# Substitutions in a minibinder against ribosomal protein bL9

The target is large ribosomal subunit protein bL9 from Metamycoplasma.

Target sequence: MKIIIIKPFQNYKVNEIVEVTDGYAKNFLIKKGYAHPLNNMTMNSLERVKQKLDLQLQEEIDRANETKNKIENLTLNFGLKTNGFIVHGSITNTAILKELNKHGVQIQKKCILADAINTLGMHEVKIKLHEKVLATLKVKVEEL

Starting binder: SKIYSSTEIKLMKLLIDEIEELNKKINKQLKKINKLIDKIEAGEDAGENFEKALIAAYIALYLGNRAEEKMKSLMKILQ

Structure prediction before any mutation:
């Protein structure tokens, strides 16, 4: 097995990487504190951790893409009152979030990257669901 | 001077929040590494504790790479 020397012993220098028999490494050098193992088991453990982290990230992306698909298949309808040419009130991110919740979309309000909407017509609202997933929500504002 | 849209400002704030959350997770790993180093210094199961510290350092590196990507995005908006 390969080991790294951590204390001077015989002809071994600190930080020297050597290959010795498993019995000599485990029962003497490592046990007595002269060396630490550099083995394929540690490298396999790191690879397994990397794979688990990558899988967790992909699952996050997949869930965000499912939410993106729901959002992009929606058009939310709101009404605002007018007085002549003046539009009264606005469509807030809180109102958008409330309507999204009614359609089974649960997101954090801070993910909605838009200001309050105070004009009539069609609007596109950007929602950042994940570092790699951006959704565009259609919002229609009609005169009451 | 550059004028930023409301969307750009909100995106910058979101990126900063995400970077701060990643930094908290990195700090937890660093604290774990420090405790493991203290155990190694005390002579407690040096091989096992070294392996655990190396795994914690790898997790911290993984989180740091995610934070770096977000920092690059923040820099691109600020330019």
């Amino acid at each position: 097995m390969k080991i790294i020397i951590i204390k001077p012993f015989q002809n071994y220098k600190v930080n020297e990487i050597v290959e010795v028999t498993d019995g000599y490494a485990k029962n003497f050098l490592i046990k007595k504190g002269y060396a630490h193992p550099l083995n394929n088991m540690t490298m396999n453990s790191l690879e397994r951790v990397k794979q688990k982290l990558d899988l967790q990230l992909q699952e996050e992306i997949d869930r965000a893409n499912e939410t993106k698909n729901k959002i992009e298949n929606l058009t939310l309808n709101f009404g605002l009152k007018t007085n002549g040419f003046i539009v009264h009130g606005s469509i807030t991110n809180t109102a958008i979030l409330k309507e999204l919740n009614k359609h089974g979309v649960q997101i954090q309000k801070k993910c909605i990257l838009a200001d309050a909407i105070n004009t009539l017509g069609m609007h596109e609202v950007k929602i950042k669901l994940h570092e790699k997933v951006l959704a565009t929500l259609k919002v229609k504002v009609e005169e009451l | 001077s550059k004028i930023y849209s409301s969307t750009e400002i909100k995106l910058m704030k979101l990126l900063i929040d995400e970077i701060e959350e990643l930094n908290k997770k990195i700090n937890k790993q660093l604290k774990k590494i420090n405790k493991l180093i203290d155990k190694i210094e005390a002579g407690e199961d040096a091989g096992e504790n070294f392996e655990k510290a190396l795994i914690a350092a790898y997790i911290a590196l993984y989180l740091g790479n995610r934070a770096e990507e977000k920092m690059k995005s923040l820099m691109k908006i600020l330019q």

Every structure and every effect on binding described here comes from a computer model's assessment of the interface, not from measurement.

## Along the binder's second helix

Candidate 1 makes F50D and E51Y in the starting binder, the initial parent. Phe50 rests against target His36, while Glu51 touches target Thr42 and hydrogen-bonds to Ser45. Predicted binding is about the same, so the parent stays. Asp50 has no steady partner and Tyr51 leans on target Ser45. A new hydrogen bond from binder Tyr62 to target Asp54 may offset the losses.

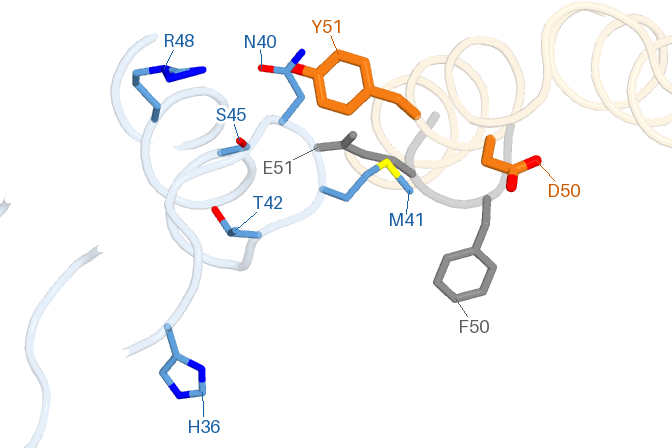
F50D and E51Y near target His36, Thr42 and Ser45, with old side chains gray, new ones orange and target residues blue. The close-ups each come from a single predicted structure, whose polar contacts are dashed; a bond that most other predictions lack is treated as absent in the text.

Candidate 2 combines I40R and Y62F. Ile40, in the first helix, makes no lasting target contact; Tyr62 packs against target Leu53 and hydrogen-bonds to its backbone. This design is expected to be a stronger binder and becomes the parent. Phe62 gives up the hydrogen bond but reaches both Leu53 and Leu57 of the target, while Arg40 finds no partner. A nonpolar ring plausibly suits these leucines, though neither substitution is tested alone.

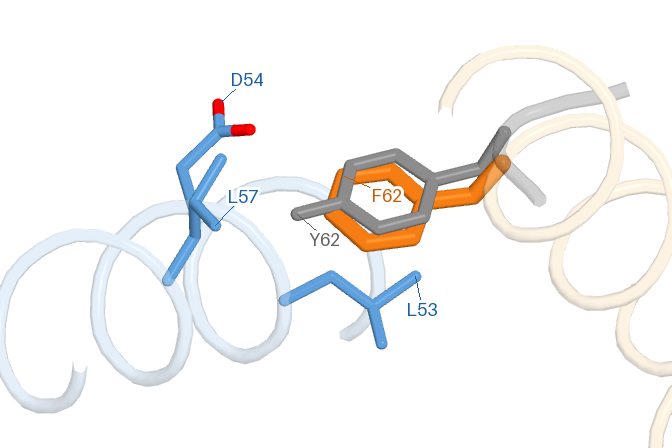
Y62F beside target Leu53, Asp54 and Leu57.

Candidate 3 carries F62V and R66A. Phe62 covers the two target leucines, and Arg66 forms salt bridges with target Glu60 and Glu131. A much weaker binder is expected, and the parent is kept. The model cannot place this design reliably, so no new contacts can be described. Losing the ring, the positive charge or both could be responsible.

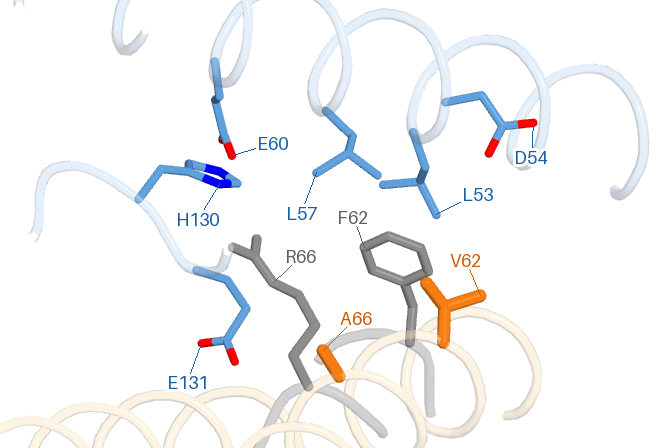
F62V and R66A with target Leu53, Leu57, Glu60 and Glu131.

Candidate 4 has a single substitution, E69W, at a second-helix position with no steady target contact. It is expected to bind more strongly and takes over as parent. Trp69 lies against target Lys132, whose long side chain offers a surface for an aromatic ring, which probably extends the interface. Binder Thr7 also picks up target Lys126, and binder Arg40 meets target Asn15.

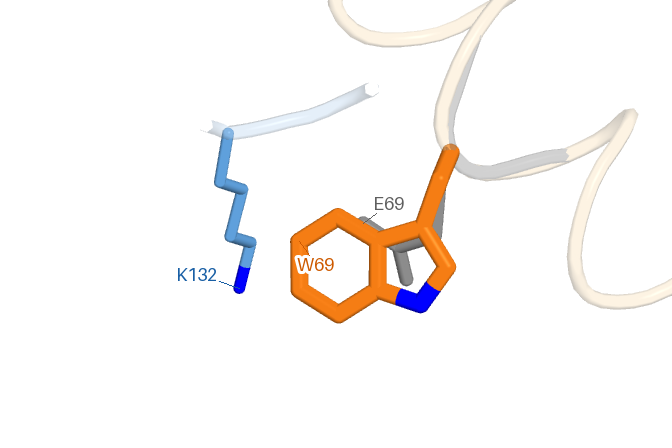
E69W beside target Lys132, with the old binder laid onto the new pose.

## Both helices and the connecting loop

Candidate 5 pairs E21Y with L54T. In the first helix, Glu21 forms a salt bridge with target Lys110; in the second, Leu54 contacts target Leu46. Expected binding hardly moves, and the parent stands. Tyr21 has no regular partner, Thr54 only grazes target Leu46, and binder Trp69 slips off target Lys132. These contacts do not explain why the losses cost so little.

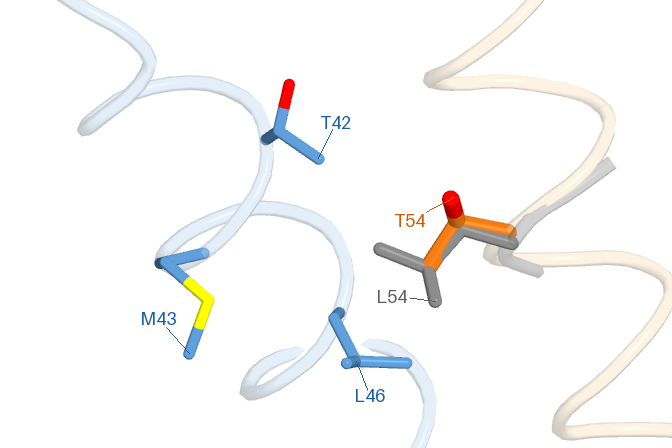
L54T near target Thr42, Met43 and Leu46.

Candidate 6 introduces K10H and A46I. Lys10, in the first helix, lies along target Leu113, Ala114 and Asp115, hydrogen-bonding to the Ala114 backbone and forming a salt bridge with Asp115. Ala46, in the binder's loop, touches target Asn15 and bonds to it through the backbone. The result is expected to be a stronger binder, and both substitutions are carried forward.

His10 keeps the packing on target Leu113 and Ala114 and the backbone bond, and now hydrogen-bonds to Asp115. Binder Ser6 gains a bond to that aspartate's backbone, while Ile46 loses touch with the target. A compact hydrogen-bonding ring may fit this target loop well, but the credit cannot be divided.

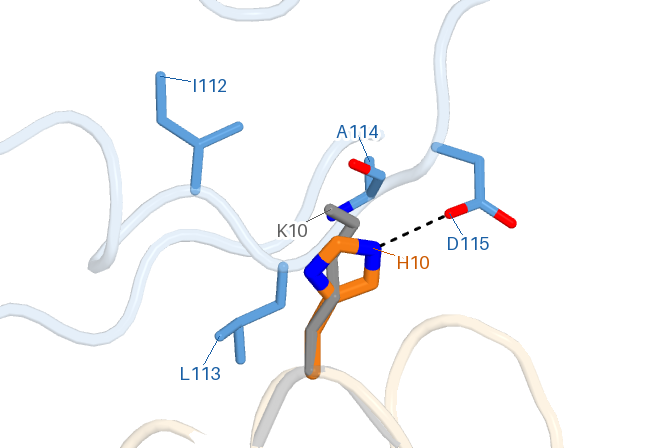
K10H against target Ile112 to Asp115, with the old binder laid onto the new pose.

Candidate 7 tests G47E and E51I in the second helix. Gly47 scarcely reaches target His36; Glu51 sits against target Thr42 and Ser45, hydrogen-bonding to the serine. The candidate is expected to bind about as well as the parent, which remains. Glu47 now packs against target His36, and Ile51 keeps only Thr42, so a gain and a loss may cancel.

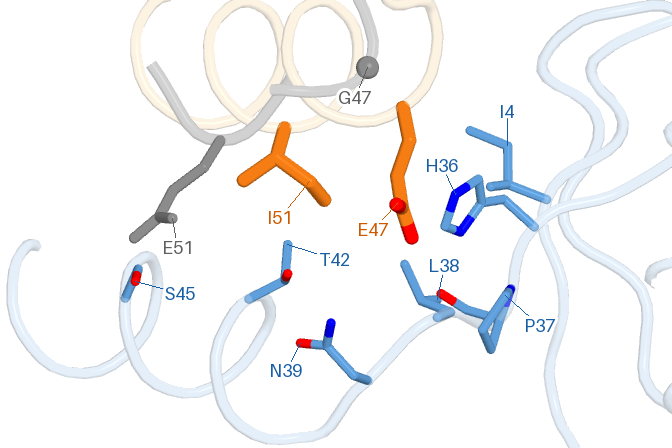
G47E and E51I near target His36, Asn39, Thr42 and Ser45.

Candidate 8 makes G47E again, with L61K and K70E. Gly47 only brushes target His36, Leu61 has no steady contact, and Lys70 rests on target Glu131. A stronger binder is expected, and this becomes the parent.

Glu47 hydrogen-bonds to target Asn39, and Lys61 stays unpaired. Glu70 forms a salt bridge with target Lys128, as does binder Glu18 from the first helix. Gathering acids around that lysine may outweigh the repulsion between Glu70 and target Glu131, although the gain belongs to the three substitutions together.

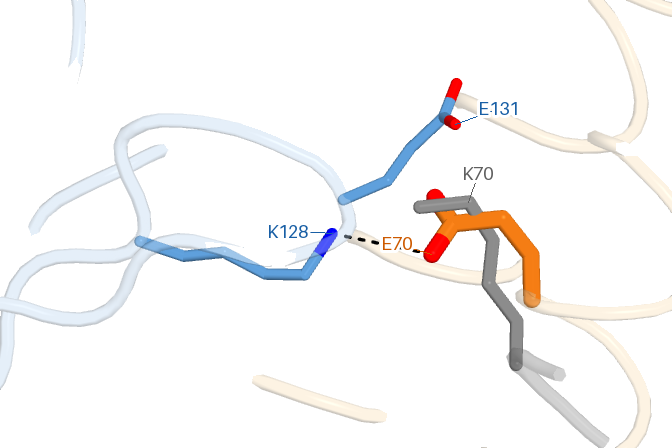
K70E between target Lys128 and Glu131.

## Around target Leu113 and Lys128

Candidate 9 combines H10W and F50T. His10 packs against target Leu113 and Ala114 and hydrogen-bonds to the Ala114 backbone and to Asp115; Phe50 contacts target Ile4 and His36. No real change in binding is expected, so neither substitution is kept. Trp10 preserves the packing and the Asp115 bond, perhaps because it too has a ring NH, but loses the backbone bond. Thr50 falls out of contact, again suggesting that Phe50 contributes little.

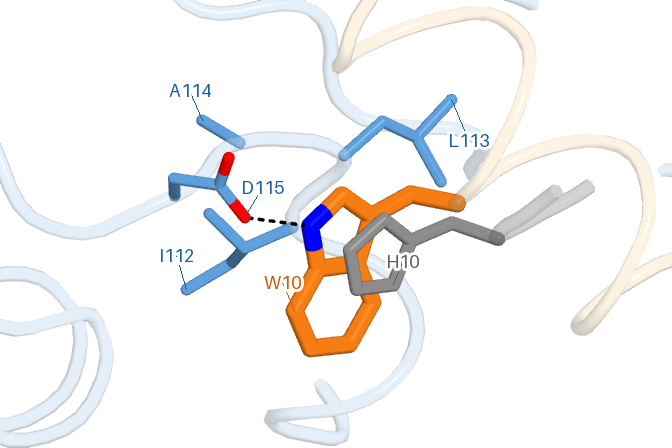
H10W against target Ile112, Leu113, Ala114 and Asp115.

Candidate 10 carries L15D and R66K. Leu15, in the first helix, is at the fringe of target Lys128, and Arg66 bridges target Glu60 and Glu131 while packing on the latter. This one is expected to be a much weaker binder and is dropped. Yet Asp15 gains a salt bridge with target Lys128, and Lys66 keeps the bridges, losing only the packing. Arginine's broad head group may matter, or Leu15 may support the binder's own fold.

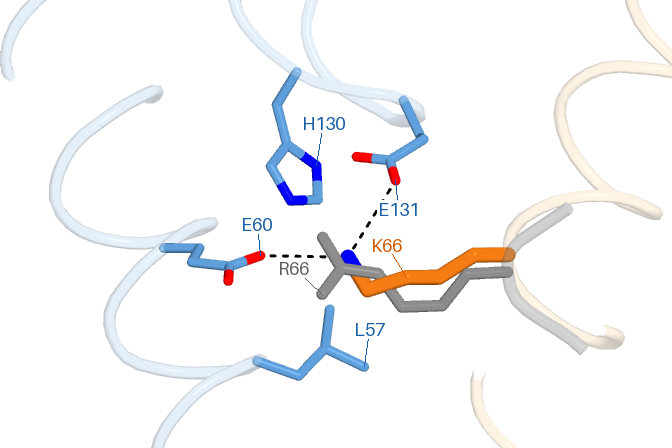
R66K near target Leu57, Glu60, His130 and Glu131.

Candidate 11 makes only L11F, at a first-helix residue that contacts target Leu113 and Lys128. Expected strength is essentially unchanged, and the parent stays. Phe11 touches the same residues, while binder Thr7 stops packing on target Leu113. The larger ring seems to fit without adding anything.

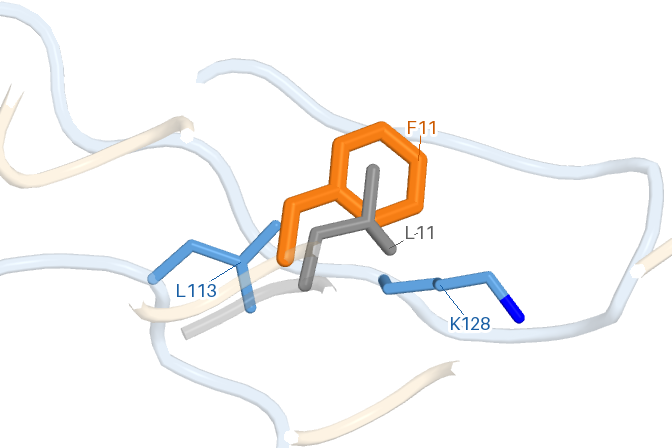
L11F beside target Leu113 and Lys128.

Candidate 12 joins E18A to I55M. Glu18 forms a salt bridge with target Lys128, and Ile55, in the second helix, packs against target Val49. Binding is expected to be far weaker, so the parent is retained. Met55 spreads over target Ser45, Leu46 and Val49, whereas Ala18 reaches nothing. The missing salt bridge is a plausible cause, though methionine could also fit poorly despite touching more.

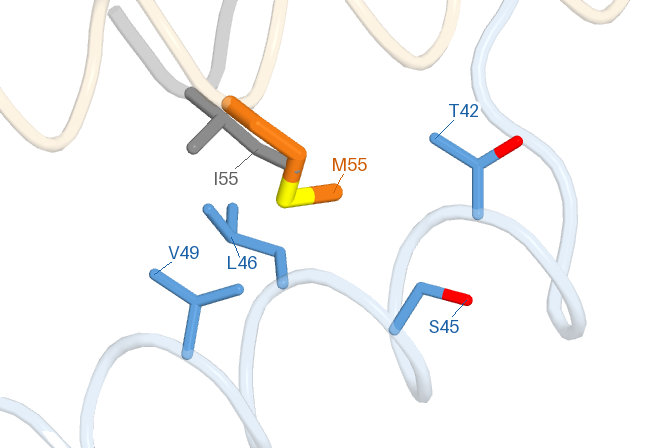
I55M near target Thr42, Ser45, Leu46 and Val49.

Candidate 13 has L15A and D45E. Leu15 only skims target Lys128, and Asp45, in the binder's loop, has no steady target partner. The expectation is a much weaker binder, and it is set aside. Neither new residue holds a target contact, and binder Leu11 loses target Lys128. Since replacing Leu15 with either aspartate or alanine accompanies a large drop, it may brace its neighbors, but neither change is isolated.

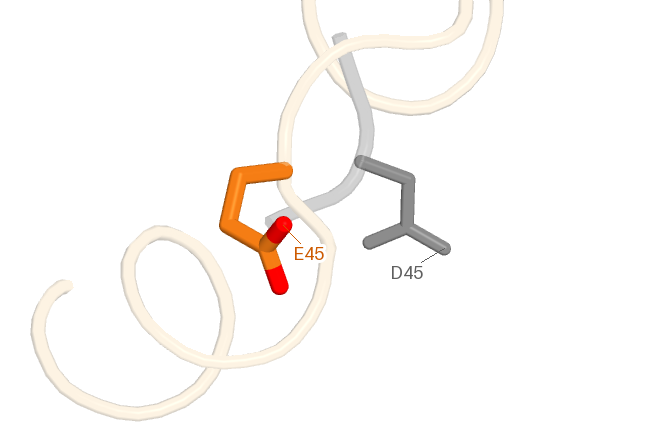
D45E, with the old binder laid onto the new pose and no target residue near enough to draw.

## Across the target's strands and adjoining helix

Candidate 14 makes F50K and E70A. Phe50 lies on target Ile4 and His36; Glu70 pairs with target Lys128 and touches Glu131. It is expected to be a far weaker binder, leaving the parent in place. Both new residues lose contact, binder Glu18 loses its bridge to target Lys128, and binder Glu47 its bond to target Asn39. Earlier replacements of Phe50 were tolerated, so suspicion falls mainly on E70A.

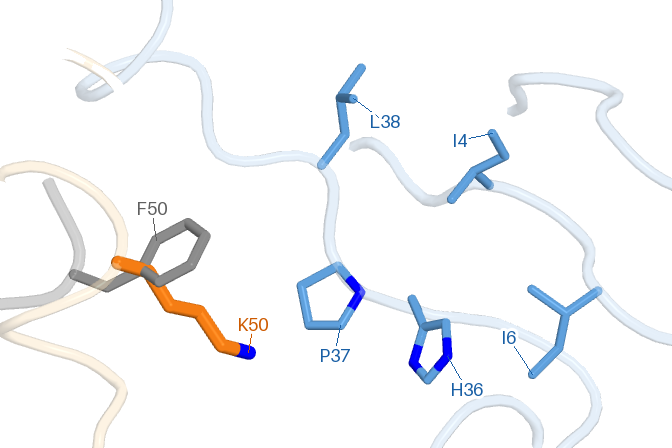
F50K near target Ile4, Ile6, His36, Pro37 and Leu38.

Candidate 15 combines L11V, E51R and E70A. Leu11 contacts target Leu113 and Lys128, Glu51 meets target Thr42 and hydrogen-bonds to Ser45, and Glu70 bridges to target Lys128. Much weaker binding is expected, and all three are discarded. Val11 keeps only target Leu113, Arg51 only target Thr42, and Ala70 nothing. Binder Glu18 again lets go of target Lys128, pointing to the shared E70A without proving it.

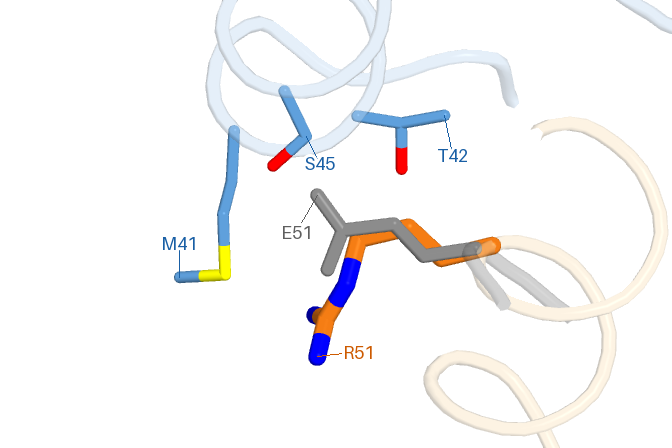
E51R near target Met41, Thr42 and Ser45.

Candidate 16 tests L54M alone, where the leucine packs against target Leu46. It is expected to be a comparable binder, and the parent holds. Met54 makes only glancing contact with that leucine, as threonine did, so close packing here appears dispensable.

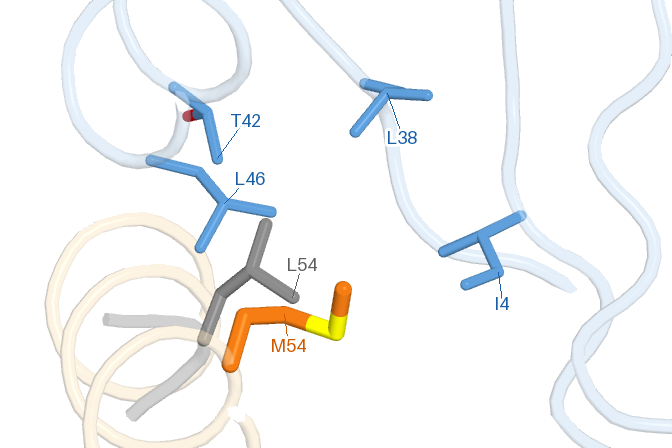
L54M near target Ile4, Leu38, Thr42 and Leu46.

Candidate 17 makes only E70Y. Glu70 has its salt bridge with target Lys128 and sits against the like-charged target Glu131. A much weaker binder is expected, so the glutamate stays. Tyr70 still packs on target Glu131 and removes the repulsion, but neither it nor binder Glu18 pairs with target Lys128. This lone substitution shows that position 70 matters, most likely through the charge network around that lysine.

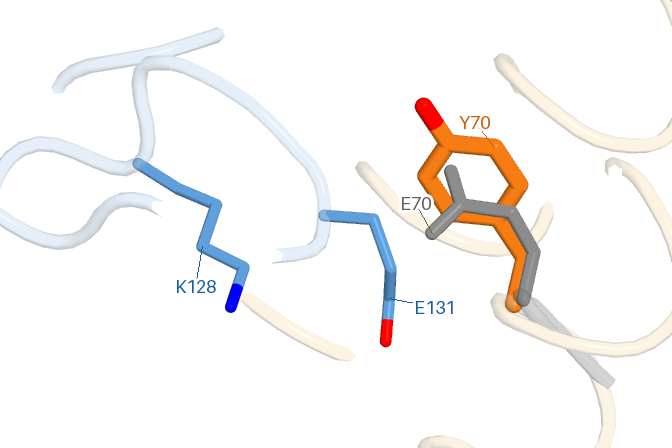
E70Y between target Lys128 and Glu131.

Candidate 18 is L11A, shortening the side chain that touches target Leu113 and Lys128. The design is expected to bind much like the parent, which is kept. Ala11 hardly reaches target Leu113, and binder Thr7 loses its packing there. With both alanine and phenylalanine tolerated, size seems unimportant here, making L11V an unlikely cause of candidate 15's drop.

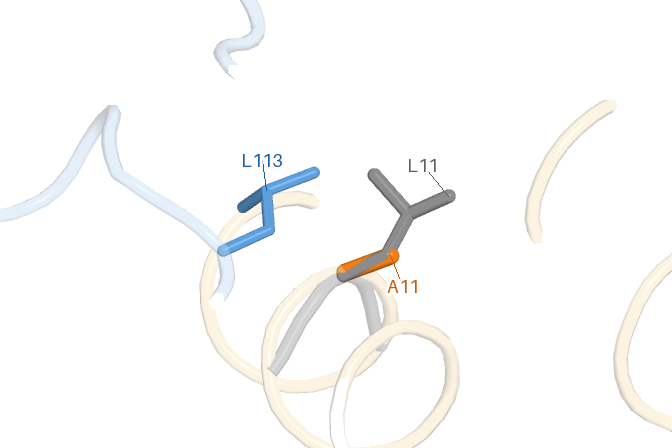
L11A beside target Leu113, with the old binder laid onto the new pose.

## What the target asks of a binder

The best design overall is candidate 8, which carries K10H, I40R, A46I, G47E, L61K, Y62F, E69W and K70E. Its interface is modelled with confidence, and it is expected to be a much stronger binder than the starting design.

Final binder: SKIYSSTEIHLMKLLIDEIEELNKKINKQLKKINKLIDKREAGEDIEENFEKALIAAYIAKFLGNRAEWEMKSLMKILQ

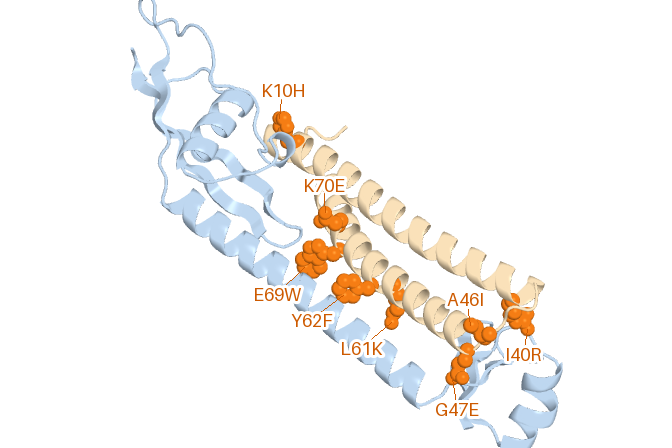
The final complex, with the target pale blue, the binder pale orange and side chains that differ from the start as orange spheres.

The predictions favor acids around target Lys128: glutamate at binder position 70, the best-supported requirement, and probably at 18. They also favor tryptophan at 69, against target Lys132 and Glu131. On evidence from combined substitutions, they prefer phenylalanine at 62 over target Leu53 and Leu57, arginine at 66 between target Glu60 and Glu131, and a hydrogen-bonding ring at 10 beside target Asp115. Binder Ser6, Thr7 and Leu14 hold contacts around target Lys110 to Asp115, and Tyr58 lies along the target's helix, but none is varied.

Binder positions 11 and 54 accept varied side chains, as 50 and 51 do in several combinations, with no predicted gain. The changes to avoid are removing the acid at 70 or 18, shrinking 62 and 66 together, and replacing Leu15 merely because it makes little contact. Extra contacts elsewhere do not rescue the predicted binding of any candidate that gives up the parent's salt bridges to target Lys128.